# Side-chain preferences of a minibinder for transcription elongation factor GreA

## The starting design

The starting design, a 71-residue minibinder, met its target, the bacterial transcription elongation factor GreA, mainly through its second helix. All structures and binding changes described here were computed, not measured.

Target sequence: MAKKIILTKEAREELNNEYRHLIDVERPEIIEKLQLARSQGDLSENADYDAARDRQAQIESRISEIESIFQNSIGAEESEDDSSKISIGCVVSFKEIETGFEGKVKIIGNIGADPMAEIPSVSNESPLGKALLGHSEGEEVNVASEEPYAIKILNFKR

Starting binder sequence: SDEFQEAVQELFKLIMKSQARPIGIEELKKKGIEPTEENIKKEMVAFQEALLHLMIAMIKAEREARRRANQ

A model of the two together, with the target as the first chain:
Amino acid sequence: MAKKIILTKEAREELNNEYRHLIDVERPEIIEKLQLARSQGDLSENADYDAARDRQAQIESRISEIESIFQNSIGAEESEDDSSKISIGCVVSFKEIETGFEGKVKIIGNIGADPMAEIPSVSNESPLGKALLGHSEGEEVNVASEEPYAIKILNFKR
Amino acid sequence: SDEFQEAVQELFKLIMKSQARPIGIEELKKKGIEPTEENIKKEMVAFQEALLHLMIAMIKAEREARRRANQ
Repeated sequence: MAKKIILTKEAREELNNEYRHLIDVERPEIIEKLQLARSQGDLSENADYDAARDRQAQIESRISEIESIFQNSIGAEESEDDSSKISIGCVVSFKEIETGFEGKVKIIGNIGADPMAEIPSVSNESPLGKALLGHSEGEEVNVASEEPYAIKILNFKR
Repeated sequence: SDEFQEAVQELFKLIMKSQARPIGIEELKKKGIEPTEENIKKEMVAFQEALLHLMIAMIKAEREARRRANQ
């Protein structure tokens, strides 16, 4: 019995888009809708509230299902190499240009968070993660955080 | 300075060990999101990212203060 599911690039992108939409749009919307319904009084016979609760359960179930798919899959492109470019899973050493501060981070995707690891994790959706992805050693990139800063990529490892 | 940078890094490691999980759980409660282990870990990573950016800002501020003192 196969232990990993192989996902095409297109299938992985579609799942990731659905995942982001569920988390960024649908989950917040249903939570707000339920909070409003609770503030309006008696809910014991409110069919709209019950439907919203059912929708919330569907949203959370789909999120968990997608997370399980990502945990139990590999992408076809993960076996194909561009070792010269930073990708998800890379540990990147960098230097903040203005101060000379040297840091090291691991870029994570939707899954694989280990917040207590020796090397800090950053999301691929974070300002630093976005700035690093797709770049190479020696490049200088700008991090579009609330207080922008520039870094030089020193090296990275898979 | 290197001593300042090292002190801030050690402080942030301690904050992560002691506060990241409780803060993550509290943030999920505020958002109305179920505090599954996966959701807690995501919040802890978000907190760590915020600490990283704060650390960089603190080092920049300390360097600017030293530069002004030398003028």

Early in binder helix 2, Lys42 reached target Tyr19 and Glu67, while Lys41, Met44, Val45 and Gln48 gathered around a target loop containing Pro115. Further along, the binder's Glu49 lay against target Val122, and its His53 against target Tyr149. Binder Met55, Ile56 and Ile59 covered target Phe101, and Lys60 and Arg63 met the loop bearing target Glu98 and Thr99. Helix 1 added contacts with the target's Phe101, Pro115 and Met116. Substitutions below all refer to the binder.

## The central and C-terminal turns of helix 2

With Gln48Phe applied, predicted binding to the target was reduced. Glutamine had hydrogen-bonded to the backbone of target Pro115 and Ser121 and rested on Pro120. The variant could not be placed reliably, but a phenyl ring offers no hydrogen-bond donor to those backbone groups, a plausible reason for the decline.

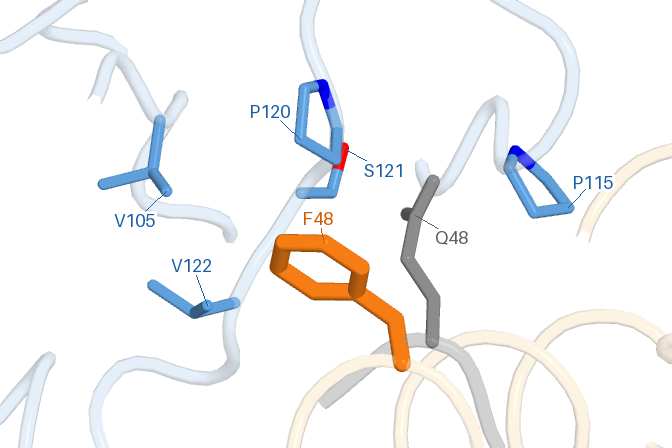
Gln48Phe near target Pro115, Pro120 and Ser121, with the old side chain in gray, the new one in orange and target residues in blue. Only one of the repeated predictions is pictured each time, with dashes for its possible hydrogen bonds; the text goes by what most predictions agree on, which may be fewer bonds.

The Leu52Ser variant was predicted to perform far worse than the starting design. Leucine had only grazed target Val105, Val122 and Leu128, and the serine variant had no dependable docked position. Even such light contact may matter, since a small polar residue would leave this hydrophobic patch uncovered and could also weaken the helix.

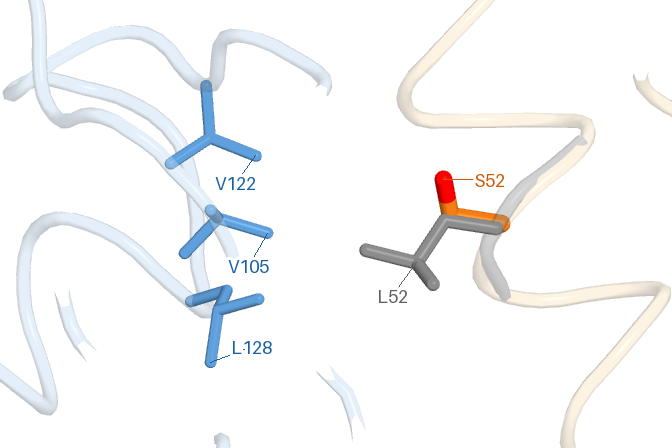
Leu52Ser, laid onto the earlier design's pose, with target Val105, Val122 and Leu128.

Ile59Leu made the design a better predicted binder. Both isomers packed against target Thr99 and Phe101, and the only other change was a lost contact between binder Lys17 and target Met116. The contacts therefore did not explain the gain, although leucine generally suits a helix better than β-branched isoleucine. This became the best design so far.

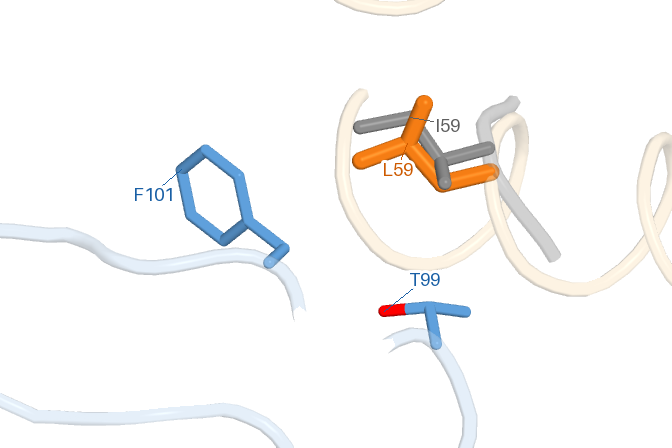
Ile59Leu beside target Thr99 and Phe101.

For Lys60Tyr, the computed strength of binding fell sharply. Lysine had formed a salt bridge with target Glu98, touched Thr99 and hydrogen-bonded to the backbone of Pro148. Tyrosine retained only packing against Glu98. New contacts elsewhere evidently did not make up for removing a flexible, positive side chain from beside this acidic loop.

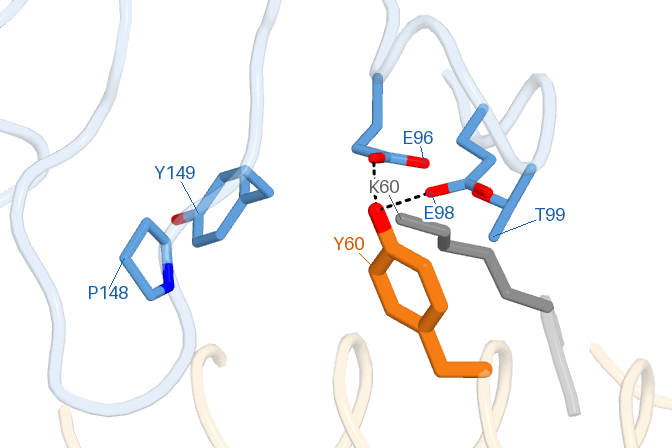
Lys60Tyr with target Glu96, Glu98, Thr99 and Pro148.

With Glu49Phe applied, binding was expected to be greatly reduced. In the best design so far, glutamate lay on target Val122 and hydrogen-bonded to Ser126. A bulky ring unable to accept that bond may fit poorly here, though the variant's placement was too uncertain to show its contacts.

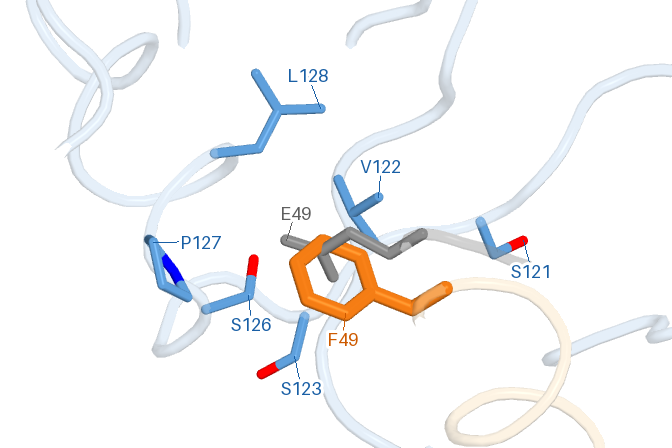
Glu49Phe near target Val122, Ser123 and Ser126.

## The face opposite target Pro115

The variant combining Val45Ile and Glu49Asp was predicted to perform worse than the best design so far. Like valine, isoleucine contacted target Ile108, Ala113 and Pro115, but it lost Ser121. Aspartate kept the charge of glutamate yet, being one carbon shorter, merely brushed target Val122, Ser126 and Pro127 and made no hydrogen bond. Insufficient reach was a reasonable explanation, but the two effects could not be separated.

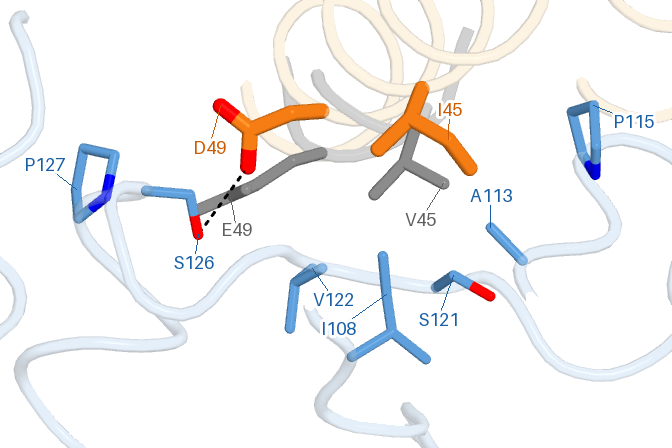
Val45Ile and Glu49Asp with target Ile108, Pro115, Ser121, Val122 and Ser126.

Gln48Asn made the design a poorer predicted binder. The shorter amide scarcely reached target Pro115, losing both backbone hydrogen bonds and the packing on Pro120. A few contacts appeared elsewhere, while binder Val45 lost target Ala113. Together with the phenylalanine result, this suggested that position 48 needed length as well as a hydrogen-bond donor.

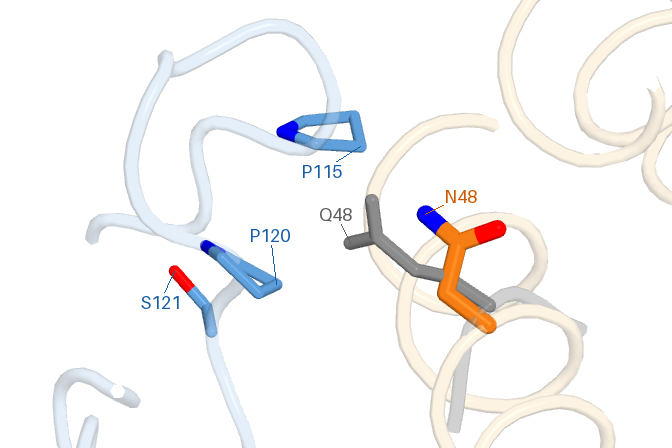
Gln48Asn with target Pro115, Pro120 and Ser121.

For the Met16Val and Lys41Tyr pair, predicted binding weakened greatly. In helix 1, methionine had lightly touched target Pro115 and Met116, whereas valine made no persistent contact. Tyrosine at 41 extended the lysine's contact with target Pro115 to Ile108 and Ala113, but binder Val45 lost Ala113, Pro115 and Ser121. The ring may have displaced its neighbour, although neither substitution was tested alone.

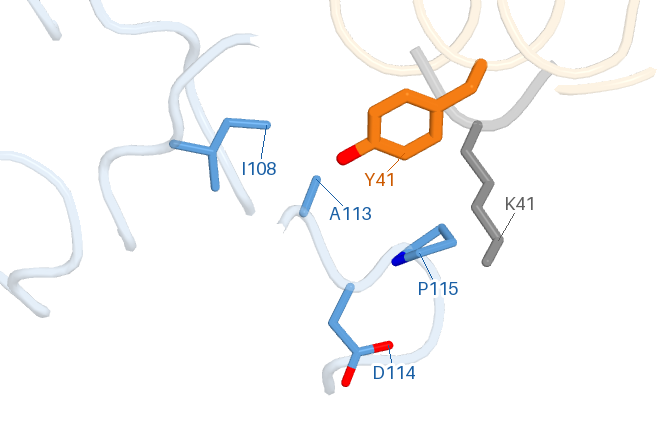
Lys41Tyr with target Ile108, Ala113 and Pro115.

## The contacts with target Phe101 and Tyr149

With Leu59Met applied, predicted binding was essentially maintained. Methionine packed on target Thr99 and Phe101 just as leucine had, suggesting that either aliphatic side chain could cover this surface. Leucine was retained.

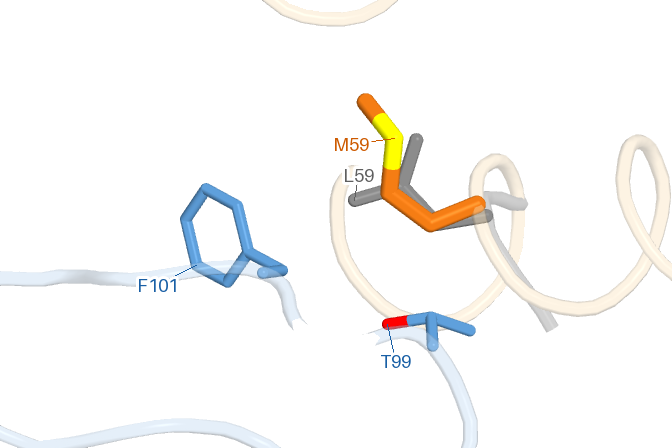
Leu59Met beside target Thr99 and Phe101.

The His53Tyr variant performed far worse in the prediction than the best design so far. Histidine had packed against target Ser145 and Tyr149 and hydrogen-bonded to the latter. Tyrosine contacted target Glu147 instead, and binder Lys60 lost its bond to the Pro148 backbone. The longer ring apparently could not put its polar group where the imidazole nitrogen had been.

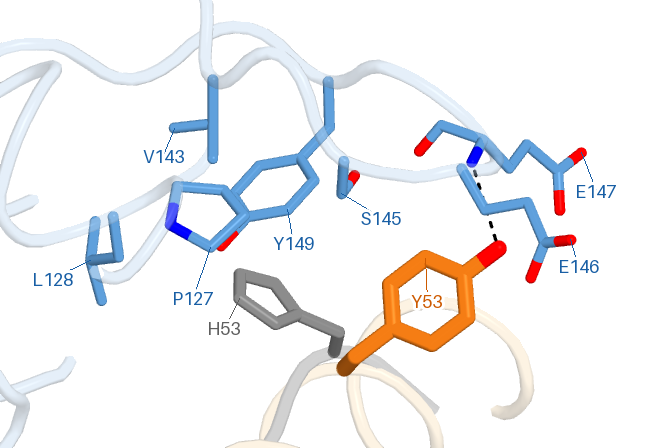
His53Tyr with target Ser145, Glu147 and Tyr149.

His53Phe made the design a much poorer predicted binder. Phenylalanine kept target Ser145 and added Glu147, but lost both the packing and the hydrogen bond with Tyr149. Binder Val45 also left target Ala113. An aromatic ring alone thus seemed insufficient to replace histidine.

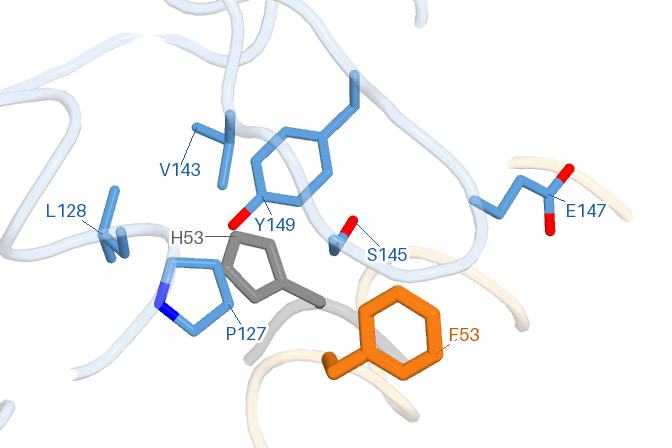
His53Phe with target Ser145, Glu147 and Tyr149.

## Along the length of helix 2

For Lys42Tyr, the computed strength of binding grew. Lysine had made a hydrogen bond to target Tyr19 and a salt bridge with Glu67. Tyrosine instead packed on target Asn110 and Ser123, hydrogen-bonding to the serine. Nearby, binder Thr36 gained a hydrogen bond to target Glu65, and binder Glu37 met target Arg62. Binder Met16 also gained target Met116, while Arg63 lost its packing on Glu98. The benefit may have come from a reseating of this end of the helix as much as from the ring itself. The variant became the best design so far.

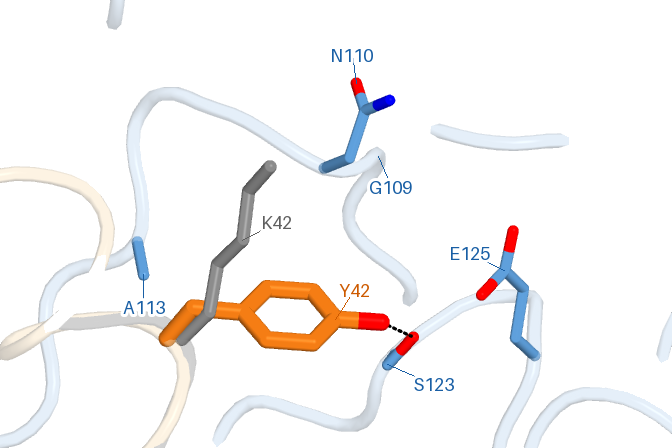
Lys42Tyr, with the old binder laid onto the new pose, near target Asn110 and Ser123.

With Ile56Gln and Leu59Phe applied together, predicted binding was greatly reduced. Ile56 had rested on target Glu96 and Tyr149, and Leu59 on Thr99 and Phe101. No trustworthy arrangement emerged for the variant. A polar amide at 56 or added bulk at 59 could each have disturbed this largely nonpolar packing.

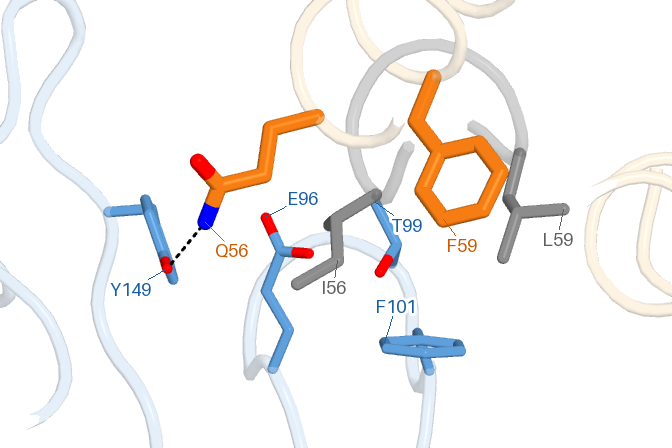
Ile56Gln and Leu59Phe with target Glu96, Thr99, Phe101 and Tyr149.

The Ile56Met variant was predicted to perform far worse than the best design so far. Methionine preserved the contacts with target Glu96 and Tyr149 and added Phe101, so local contacts did not account for the loss. Further away, binder Glu37, Glu38 and Val45 lost target Arg62, Ile69 and Ala113, respectively. The compact, branched isoleucine may have helped set the position of the whole helix.

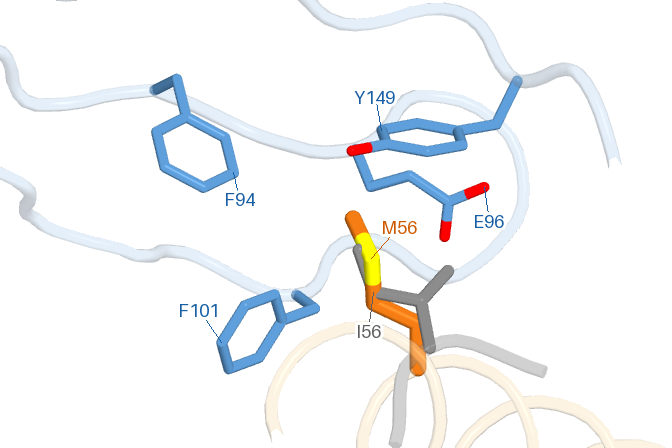
Ile56Met with target Phe94, Glu96, Phe101 and Tyr149.

His53Met made the design a far poorer predicted binder. Methionine kept only the contact with target Ser145, and binder Val45 again lost Ala113. Like both aromatic replacements, it gave up Tyr149, supporting the inference that the fit and hydrogen bond of histidine against that residue were important.

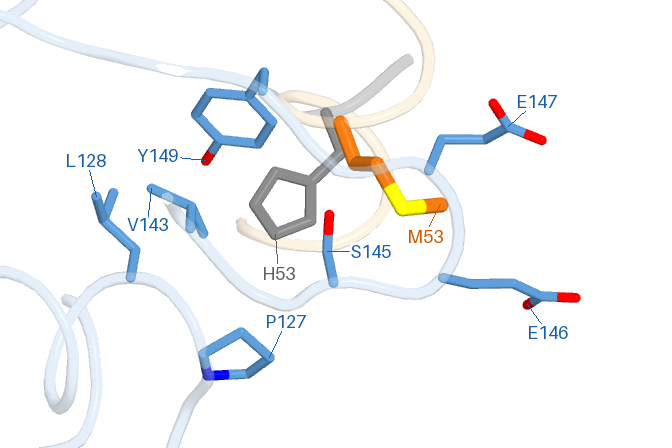
His53Met with target Ser145 and Tyr149.

For Tyr42Met combined with Gln48Arg, predicted binding strengthened. Methionine gave up target Ser123 but kept Asn110 and gained the hydrophobic Ile108 and Ile111. Arginine preserved the glutamine's packing on target Pro120 and its bond to the Pro115 backbone, and added a bond to the Ala117 backbone, as suits a long side chain with several donors. Binder Glu38 lost a bond to target Gly112, and Val45 lost Ala113. Neither substitution could be credited alone, and both were carried forward.

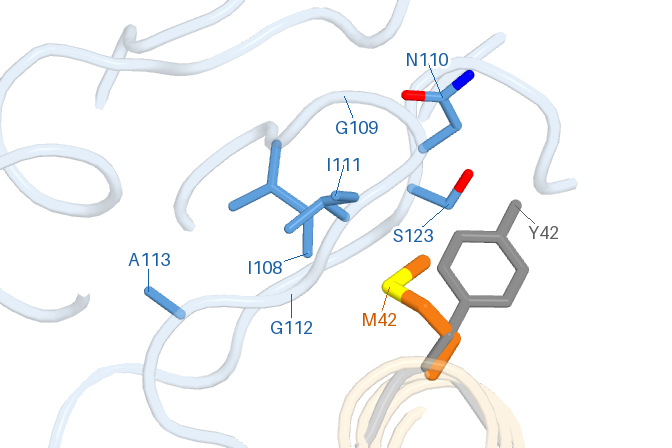
Tyr42Met with target Ile108, Asn110, Ile111 and Ser123.

With Leu52Met and Arg63Met applied, binding was expected to stay about the same. Leu52 by then packed on target Phe101, and methionine extended this to Phe94, Val105 and Leu128. At 63, a hydrogen bond to the backbone of target Glu98 gave way to packing on Thr99. Gains and losses may have cancelled, or both changes may have been neutral. Neither was kept.

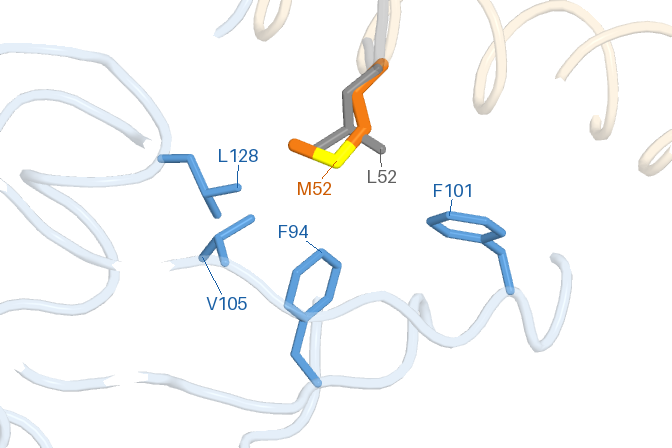
Leu52Met with target Phe94, Phe101, Val105 and Leu128.

The Glu38Arg variant was predicted to perform on par with the best design so far. Glutamate had formed a salt bridge with target Arg62, packed on Ile69 and Ile111, and bonded through its backbone to Glu65. Arginine only skimmed target Asn110, and binder Met42 lost Ile111. The contacts did not explain this tolerance, which suggested that the salt bridge was dispensable. Glutamate was retained.

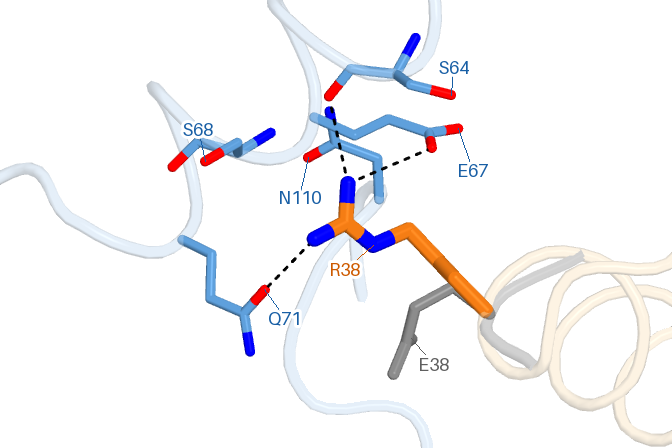
Glu38Arg, with the old binder laid onto the new pose, near target Glu67, Ser68 and Asn110.

## The resulting complex

The best design overall differed from the start by Lys42Met, Gln48Arg and Ile59Leu. It was predicted to bind far better, and its interface was modelled with confidence.

Final binder sequence: SDEFQEAVQELFKLIMKSQARPIGIEELKKKGIEPTEENIKMEMVAFREALLHLMIAMLKAEREARRRANQ

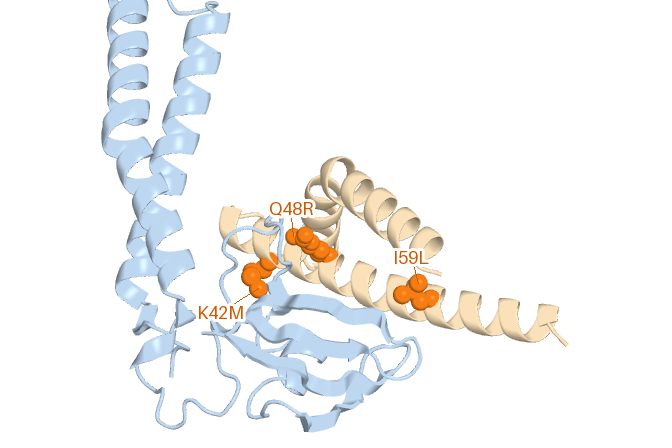
The whole final complex, with the target in pale blue, the binder in pale orange and side chains that differ from the start as orange spheres.

## What the GreA surface favored

The predictions favored one long helix running from the target's Ile108 and Pro115 to its Phe101 and Glu98, with hydrophobic packing interspersed with precisely placed polar groups. The polar positions were His53 against target Tyr149, Glu49 reaching Ser126, Lys60 paired with Glu98, and a long donor at 48 for the backbone around Pro115. Arginine filled that last role in the best design, though it was tested only together with Met42.

For packing, the predictions favored Val45 near target Pro115, leucine or possibly methionine at 52, isoleucine at 56, and leucine or methionine at 59 over Phe101. Position 42 did better with tyrosine than with lysine, and methionine served in the best design, both lying against target Asn110. Position 38 tolerated a charge reversal.

The predictions disfavored aromatic replacements at 48, 49, 53 and 60, shortened polar side chains at 48 and probably 49, serine at 52, and methionine at 53 or 56. Touching more target residues was not enough to improve predicted binding, particularly when contacts elsewhere along the helix were lost.